Mutating a minibinder against a DUF1638 domain-containing protein

The starting design is a 91-residue helical minibinder that lays its second helix across a DUF1638 domain-containing protein, with the first and third helices adding contacts on either side. All structures and binding effects described here are computed, and experiments might show otherwise.

Target sequence: MIACGALAGHVREIAARRGWAVEVYPLPPLLHNRPALIAAEVEAVAAGVRDRHRRLAVAYADCGTYGALDAVCERHGLARLRGGHCYDVFAGPALRRLAEEEPGTYFLTDYLVRTFHRSVLAELGLDRYPDLRDAYFAHYRRAVWLAQRPTPELRALAVRAAGILGLPLVVRATGDERLEAELETLLEPGS

Starting design: MKKKHKKKIKKAAKKVAKEFKKNLKKMLKYMKKNPGMGYNKDFDYSFFMQRAKREGLKLLLEIPGLSPKELKKAMDELREILLETRKEVEQ

The two are predicted to dock like this:
Amino acid sequence: MIACGALAGHVREIAARRGWAVEVYPLPPLLHNRPALIAAEVEAVAAGVRDRHRRLAVAYADCGTYGALDAVCERHGLARLRGGHCYDVFAGPALRRLAEEEPGTYFLTDYLVRTFHRSVLAELGLDRYPDLRDAYFAHYRRAVWLAQRPTPELRALAVRAAGILGLPLVVRATGDERLEAELETLLEPGS
Amino acid sequence: MKKKHKKKIKKAAKKVAKEFKKNLKKMLKYMKKNPGMGYNKDFDYSFFMQRAKREGLKLLLEIPGLSPKELKKAMDELREILLETRKEVEQ
Repeated sequence: MIACGALAGHVREIAARRGWAVEVYPLPPLLHNRPALIAAEVEAVAAGVRDRHRRLAVAYADCGTYGALDAVCERHGLARLRGGHCYDVFAGPALRRLAEEEPGTYFLTDYLVRTFHRSVLAELGLDRYPDLRDAYFAHYRRAVWLAQRPTPELRALAVRAAGILGLPLVVRATGDERLEAELETLLEPGS
Repeated sequence: MKKKHKKKIKKAAKKVAKEFKKNLKKMLKYMKKNPGMGYNKDFDYSFFMQRAKREGLKLLLEIPGLSPKELKKAMDELREILLETRKEVEQ
């Protein structure tokens, strides 16, 4: 399975829990900041490993490729996760409702909470230039944590992350059931 | 703000806004063709804003001698330009 690095850990945990024999080929998690490269990087990995696997699936939604990933999947006989965004794999229809309820919503996942300094602060230059926060986040009204496994430790990190962003935190427990169901479908033979 | 910096800041902002506009047009075209995909225009716009601002920061950091105060002002101005560009594309 070719996976976004932000999802690779979830895929491995689910596969282990379900007893699935799945080899995971993670792509860099920050590739979502350059969606034009996602389709090409997926194709490159697929070309390199296709002959080693009877089934090859892609743990990406559309993820801002706007159809380019679907074209790769068609060319190589690959299936991908449904939806327009990585957050859809956890939240499904709730993502749309949360975004419509408050367009100024900044979404977090367990991965983003755990890696907040690297994945958010450093990527936006806010570790070196904290005064730039308003340039990035002035139009946001809240942070929503789409929580797969909200442990007390992870909740503390999420509260700290929201505090650094200057946003009130809302927690929405999602679990990983939607991702698990989609992975089961992707790993089933044929059809 | 120094005159040299102002010109280089404007050039960087123009380059970023051009790419931002191009990507917005691509997104809107795709969403029109795929209404059931579950996209939210305002949500995807936020991704484009963040990417454009990050690219803007990279270009601005290449300007020698740009003070932190000038950098913040330039990023605020970039934000305004990106908001205006969105309005133009959505007409």

At one end of the interface, binder Met27, Tyr30, Tyr39 and Phe48 gather around target Tyr66, while binder Phe43 rests against target His85 and Phe107. In the middle, binder Gln50 hydrogen-bonds to target Tyr140. At the other end, binder Leu57, Leu61, Leu71 and Met75 cover target Tyr129 and Leu132. Each variant is compared with its parent, the best design so far.

1. M37L is predicted to be neutral. In a binder loop, Met37 only grazes target Arg80, Gly83 and Gly84, and leucine has an equally faint contact with target Arg96. The starting design remains the parent.

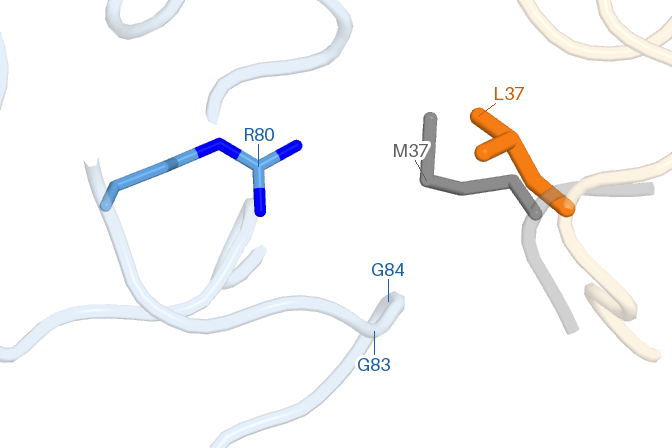
M37L near target Arg80, Gly83 and Gly84, with the old side chain gray, the new one orange and target residues blue. Each close-up shows one of several predicted models, with close polar atoms joined by dashes; the text counts only contacts that most of the models share.

2. L57I leaves computed binding about the same and is not kept. Both isomers pack against target Leu132 from the second helix, suggesting that this contact tolerates a shift in side-chain branching.

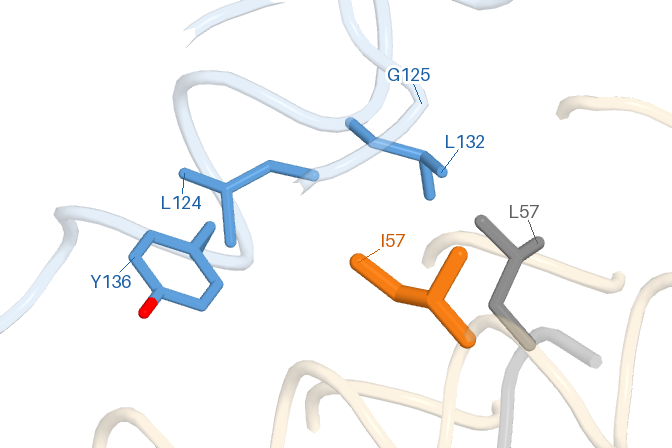
L57I with target Leu124, Leu132 and Tyr136.

3. With S46N and Q50M together, predicted affinity increases greatly. On the second helix, Ser46 hardly reaches target Tyr140, whereas Asn46 hydrogen-bonds to target His139 and the backbone of target Pro103, and its own backbone bonds to Tyr140. Met50 gives up the glutamine's hydrogen bond but nestles among target Tyr106, Leu124, Tyr136, Phe137 and Tyr140. A flexible, nonpolar side chain plausibly suits this largely aromatic pocket better than an amide, although neither mutation is tested alone. This variant becomes the parent.

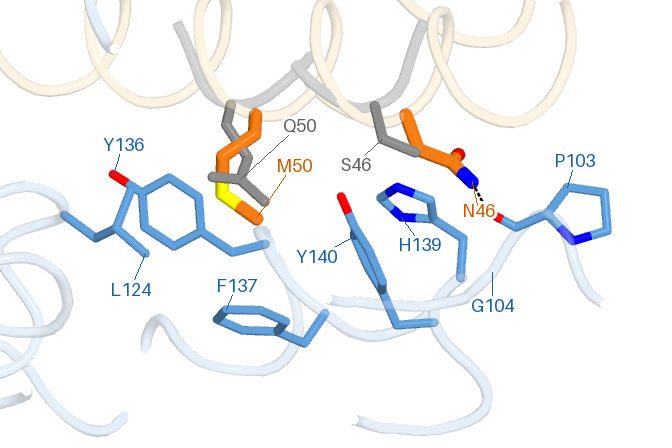
S46N and Q50M with target Pro103, Leu124, Tyr136, Phe137, His139 and Tyr140.

4. The pair N46D and K53D is predicted to be strongly deleterious. Asp46 loses the asparagine's hydrogen bonds, and a charged aspartate has no side-chain donor to offer the carbonyl of target Pro103. Further along the helix, Asp53 still touches target Tyr136 but loses the lysine's bond to the backbone of target Ala135. Removing two donors may explain the drop, but the share due to each is unknown. The parent is retained.

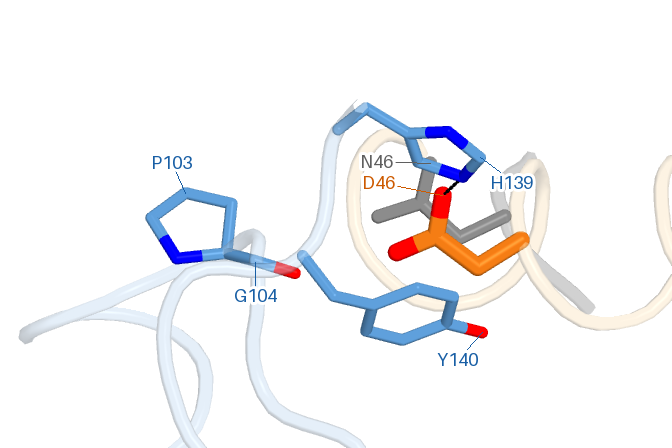
N46D with target Pro103, Gly104, His139 and Tyr140.

5. Y30F makes little difference to predicted affinity and is set aside. On the first helix, phenylalanine preserves the tyrosine's packing against target Tyr66 and Gly67 and also meets Asp62, so the hydroxyl appears dispensable.

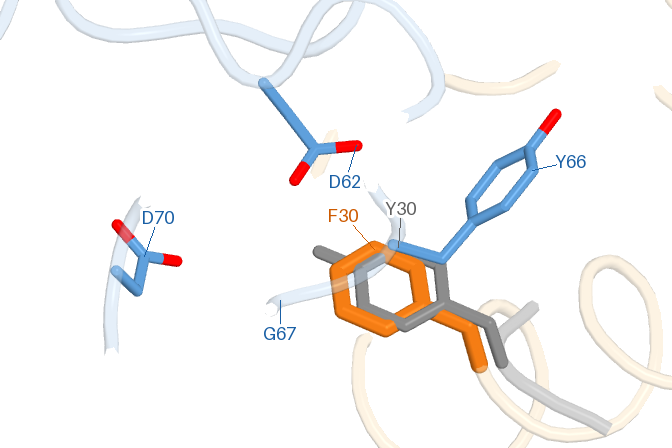
Y30F with target Asp62, Tyr66 and Gly67.

6. Y30Q is also predicted to be neutral. Glutamine keeps contact with target Tyr66 but not Gly67. The nearby binder loop trades hydrogen bonds to target Asp62 and Gly84 for others to Asp88 and Arg96, which may offset the missing ring. The parent keeps Tyr30.

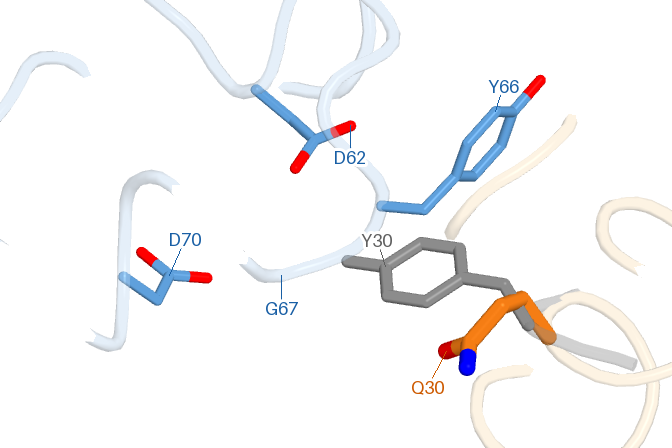
Y30Q with target Asp62, Tyr66 and Gly67.

7. After R79K, computed binding is essentially unchanged. Arg79, on the third helix, only skims target Asp134, Ala135 and Ala138, and lysine just brushes Ala135. The mutation conserves the charge at a peripheral position and is not carried forward.

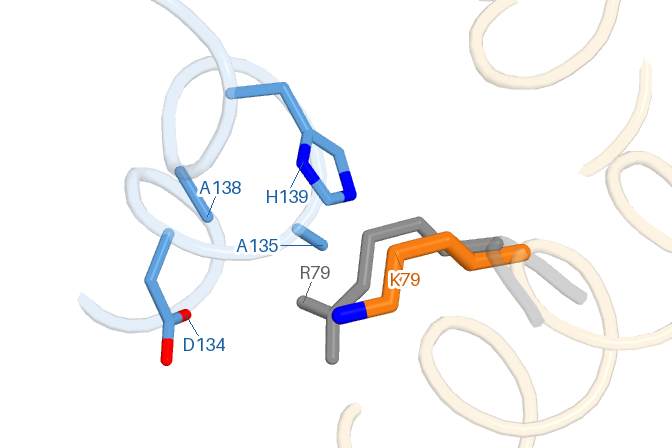
R79K with target Asp134, Ala135 and Ala138.

8. With M75E, computed binding goes down. Met75 on the third helix lies against target Leu132 and Tyr136, whereas glutamate retains only Leu132. Binder Arg54 also loses its hydrogen bond to the backbone of target Asn33. A carboxylate is probably a poor match for the nonpolar patch that methionine covers, and Met75 stays.

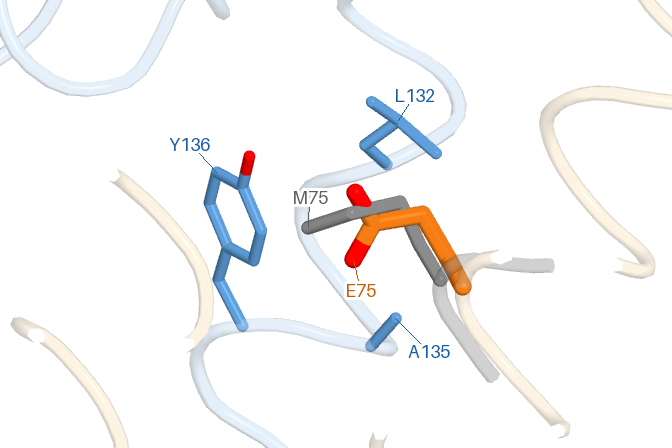
M75E with target Leu132, Ala135 and Tyr136.

9. Combining M37L with R51A is predicted to be neutral. In this parent, Met37 packs against target Gly83 and Gly84 and shares a backbone hydrogen bond with Gly84, while Leu37 makes no lasting contact. On the second helix, Ala51 gives up the arginine's contact with target Pro35. New interactions may compensate, including binder Phe47 against that proline and a hydrogen bond from binder Asp44 to target Tyr66. Neither mutation is kept.

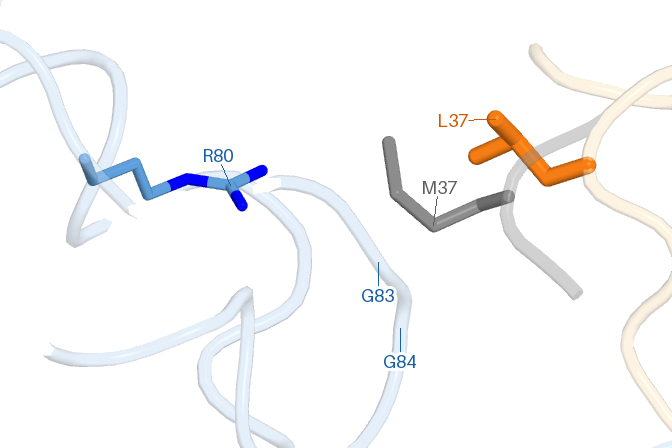
M37L with target Arg80, Gly83 and Gly84.

10. F47E is predicted to be beneficial. At this second-helix position, both the parent's phenylalanine and the new glutamate make only glancing contact with target Tyr140. Binder Asp44 gains packing against target His85, but the contacts do not clearly explain the improvement. One possibility is that a loosely engaged position is better served by a well-solvated side chain. This variant becomes the parent.

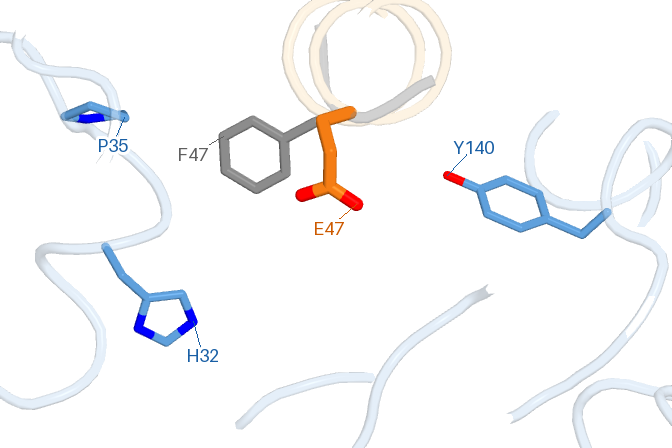
F47E with target His32, Pro35 and Tyr140.

11. F43M and R54T together leave predicted affinity about level. Near the start of the second helix, Met43 keeps the phenylalanine's contacts with target His85, Ala99 and Phe107, exchanging Pro103 for Leu95. Thr54 loses the arginine's close packing and its bond to the backbone of target Asn33, but binder Arg51 takes up such a bond, perhaps compensating. The parent stands.

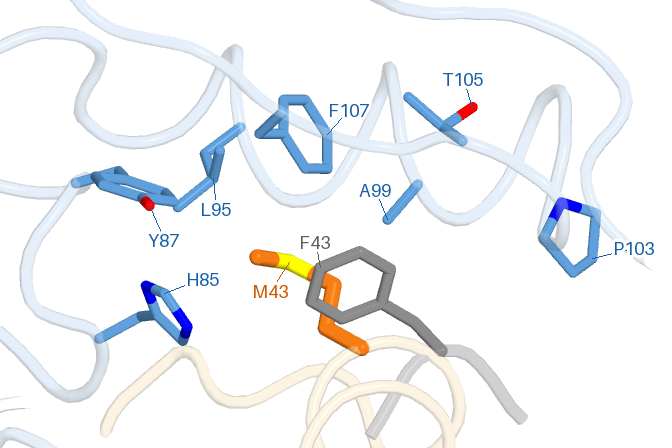
F43M with target His85, Leu95, Ala99, Pro103 and Phe107.

12. R54I has no appreciable effect on computed binding and is not adopted. Isoleucine still lies against target Asn33 and Leu124, without the arginine's hydrogen bond or its contact with target Glu123. A positive charge thus seems unnecessary here.

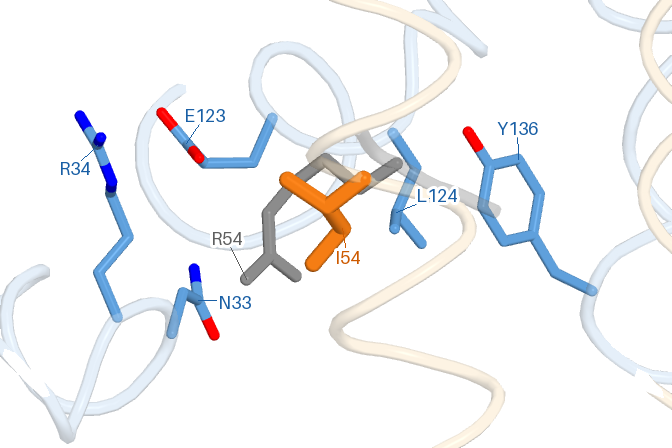
R54I with target Asn33, Glu123 and Leu124.

13. R54M is likewise predicted to be neutral. Methionine lacks the hydrogen bond but reproduces the arginine's packing against target Asn33, Glu123 and Leu124, again suggesting that the bond adds little overall. The parent keeps Arg54.

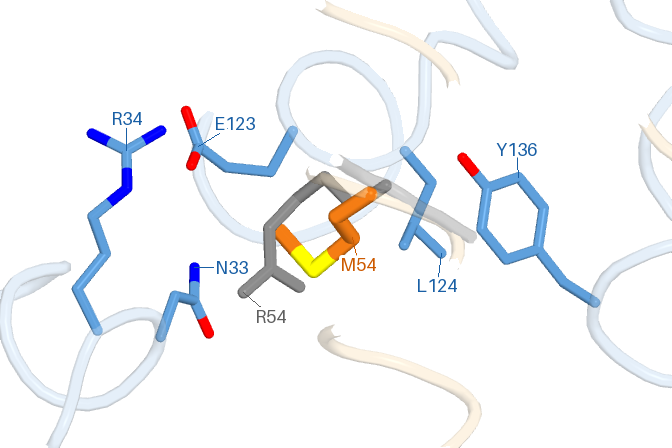
R54M with target Asn33, Glu123 and Leu124.

14. With M1G, predicted affinity holds steady. Neither residue at the binder's amino terminus makes persistent contact with the target, and the mutation is not retained.

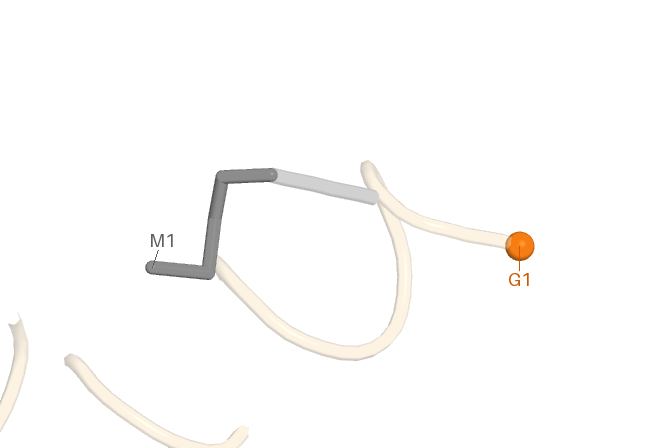
M1G, with the old binder overlaid on the new pose and no target residue near enough to draw.

15. Y30F combined with R54M is predicted to be neutral, as each is separately. Phe30 maintains the packing against target Asp62, Tyr66 and Gly67. Met54 maintains that against target Asn33, Glu123 and Leu124 while dropping the hydrogen bond. The parent is unchanged.

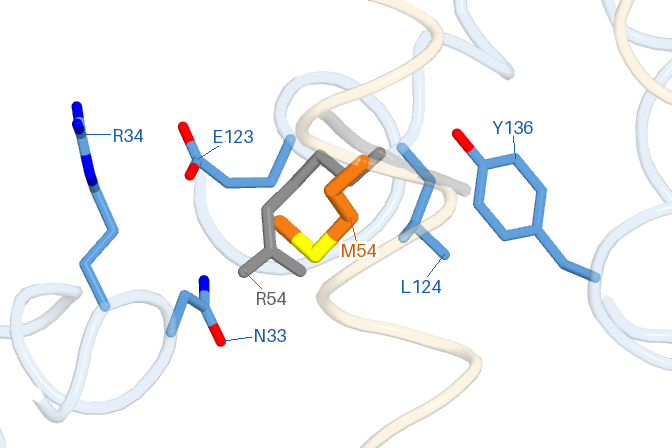
R54M beside target Asn33, Arg34, Glu123 and Leu124.

The best design is variant 10, which carries S46N, F47E and Q50M. Its predicted binding is far better than that of the starting design, and its interface is modelled with confidence.

Final design: MKKKHKKKIKKAAKKVAKEFKKNLKKMLKYMKKNPGMGYNKDFDYNEFMMRAKREGLKLLLEIPGLSPKELKKAMDELREILLETRKEVEQ

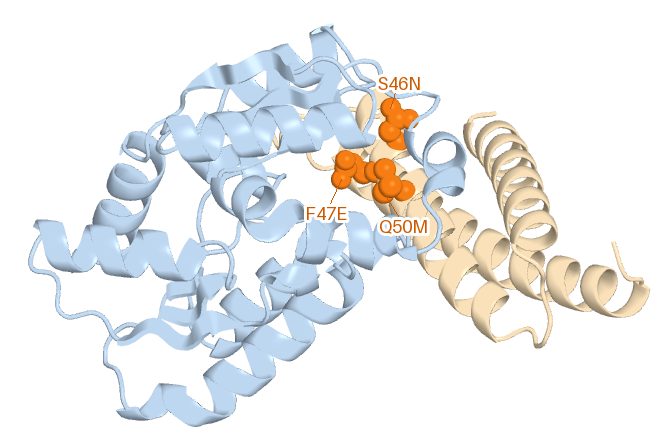
The final complex, with the target pale blue, the binder pale orange and side chains that differ from the start as orange spheres.

Against this target, the predictions favor a second helix that pairs a nonpolar side chain at binder position 50 with a hydrogen-bond donor at 46. Methionine occupies the pocket around target Tyr136, Phe137 and Tyr140, while asparagine reaches the backbone of target Pro103. They also favor glutamate over phenylalanine at binder position 47, and methionine over glutamate at 75, which faces target Leu132 and Tyr136.

Binder Tyr39 and Phe48 against target Tyr66, and binder Leu61 and Leu71 against target Tyr129, support the two ends of the modelled interface, though no variant tests them. Binder positions 43 and 57 accept the nonpolar alternatives tried, and positions 1, 30, 37, 51, 54 and 79 tolerate their substitutions without predicted gain. The changes to avoid are a negative charge at binder position 75 and the joint replacement of the donors Asn46 and Lys53 with aspartate.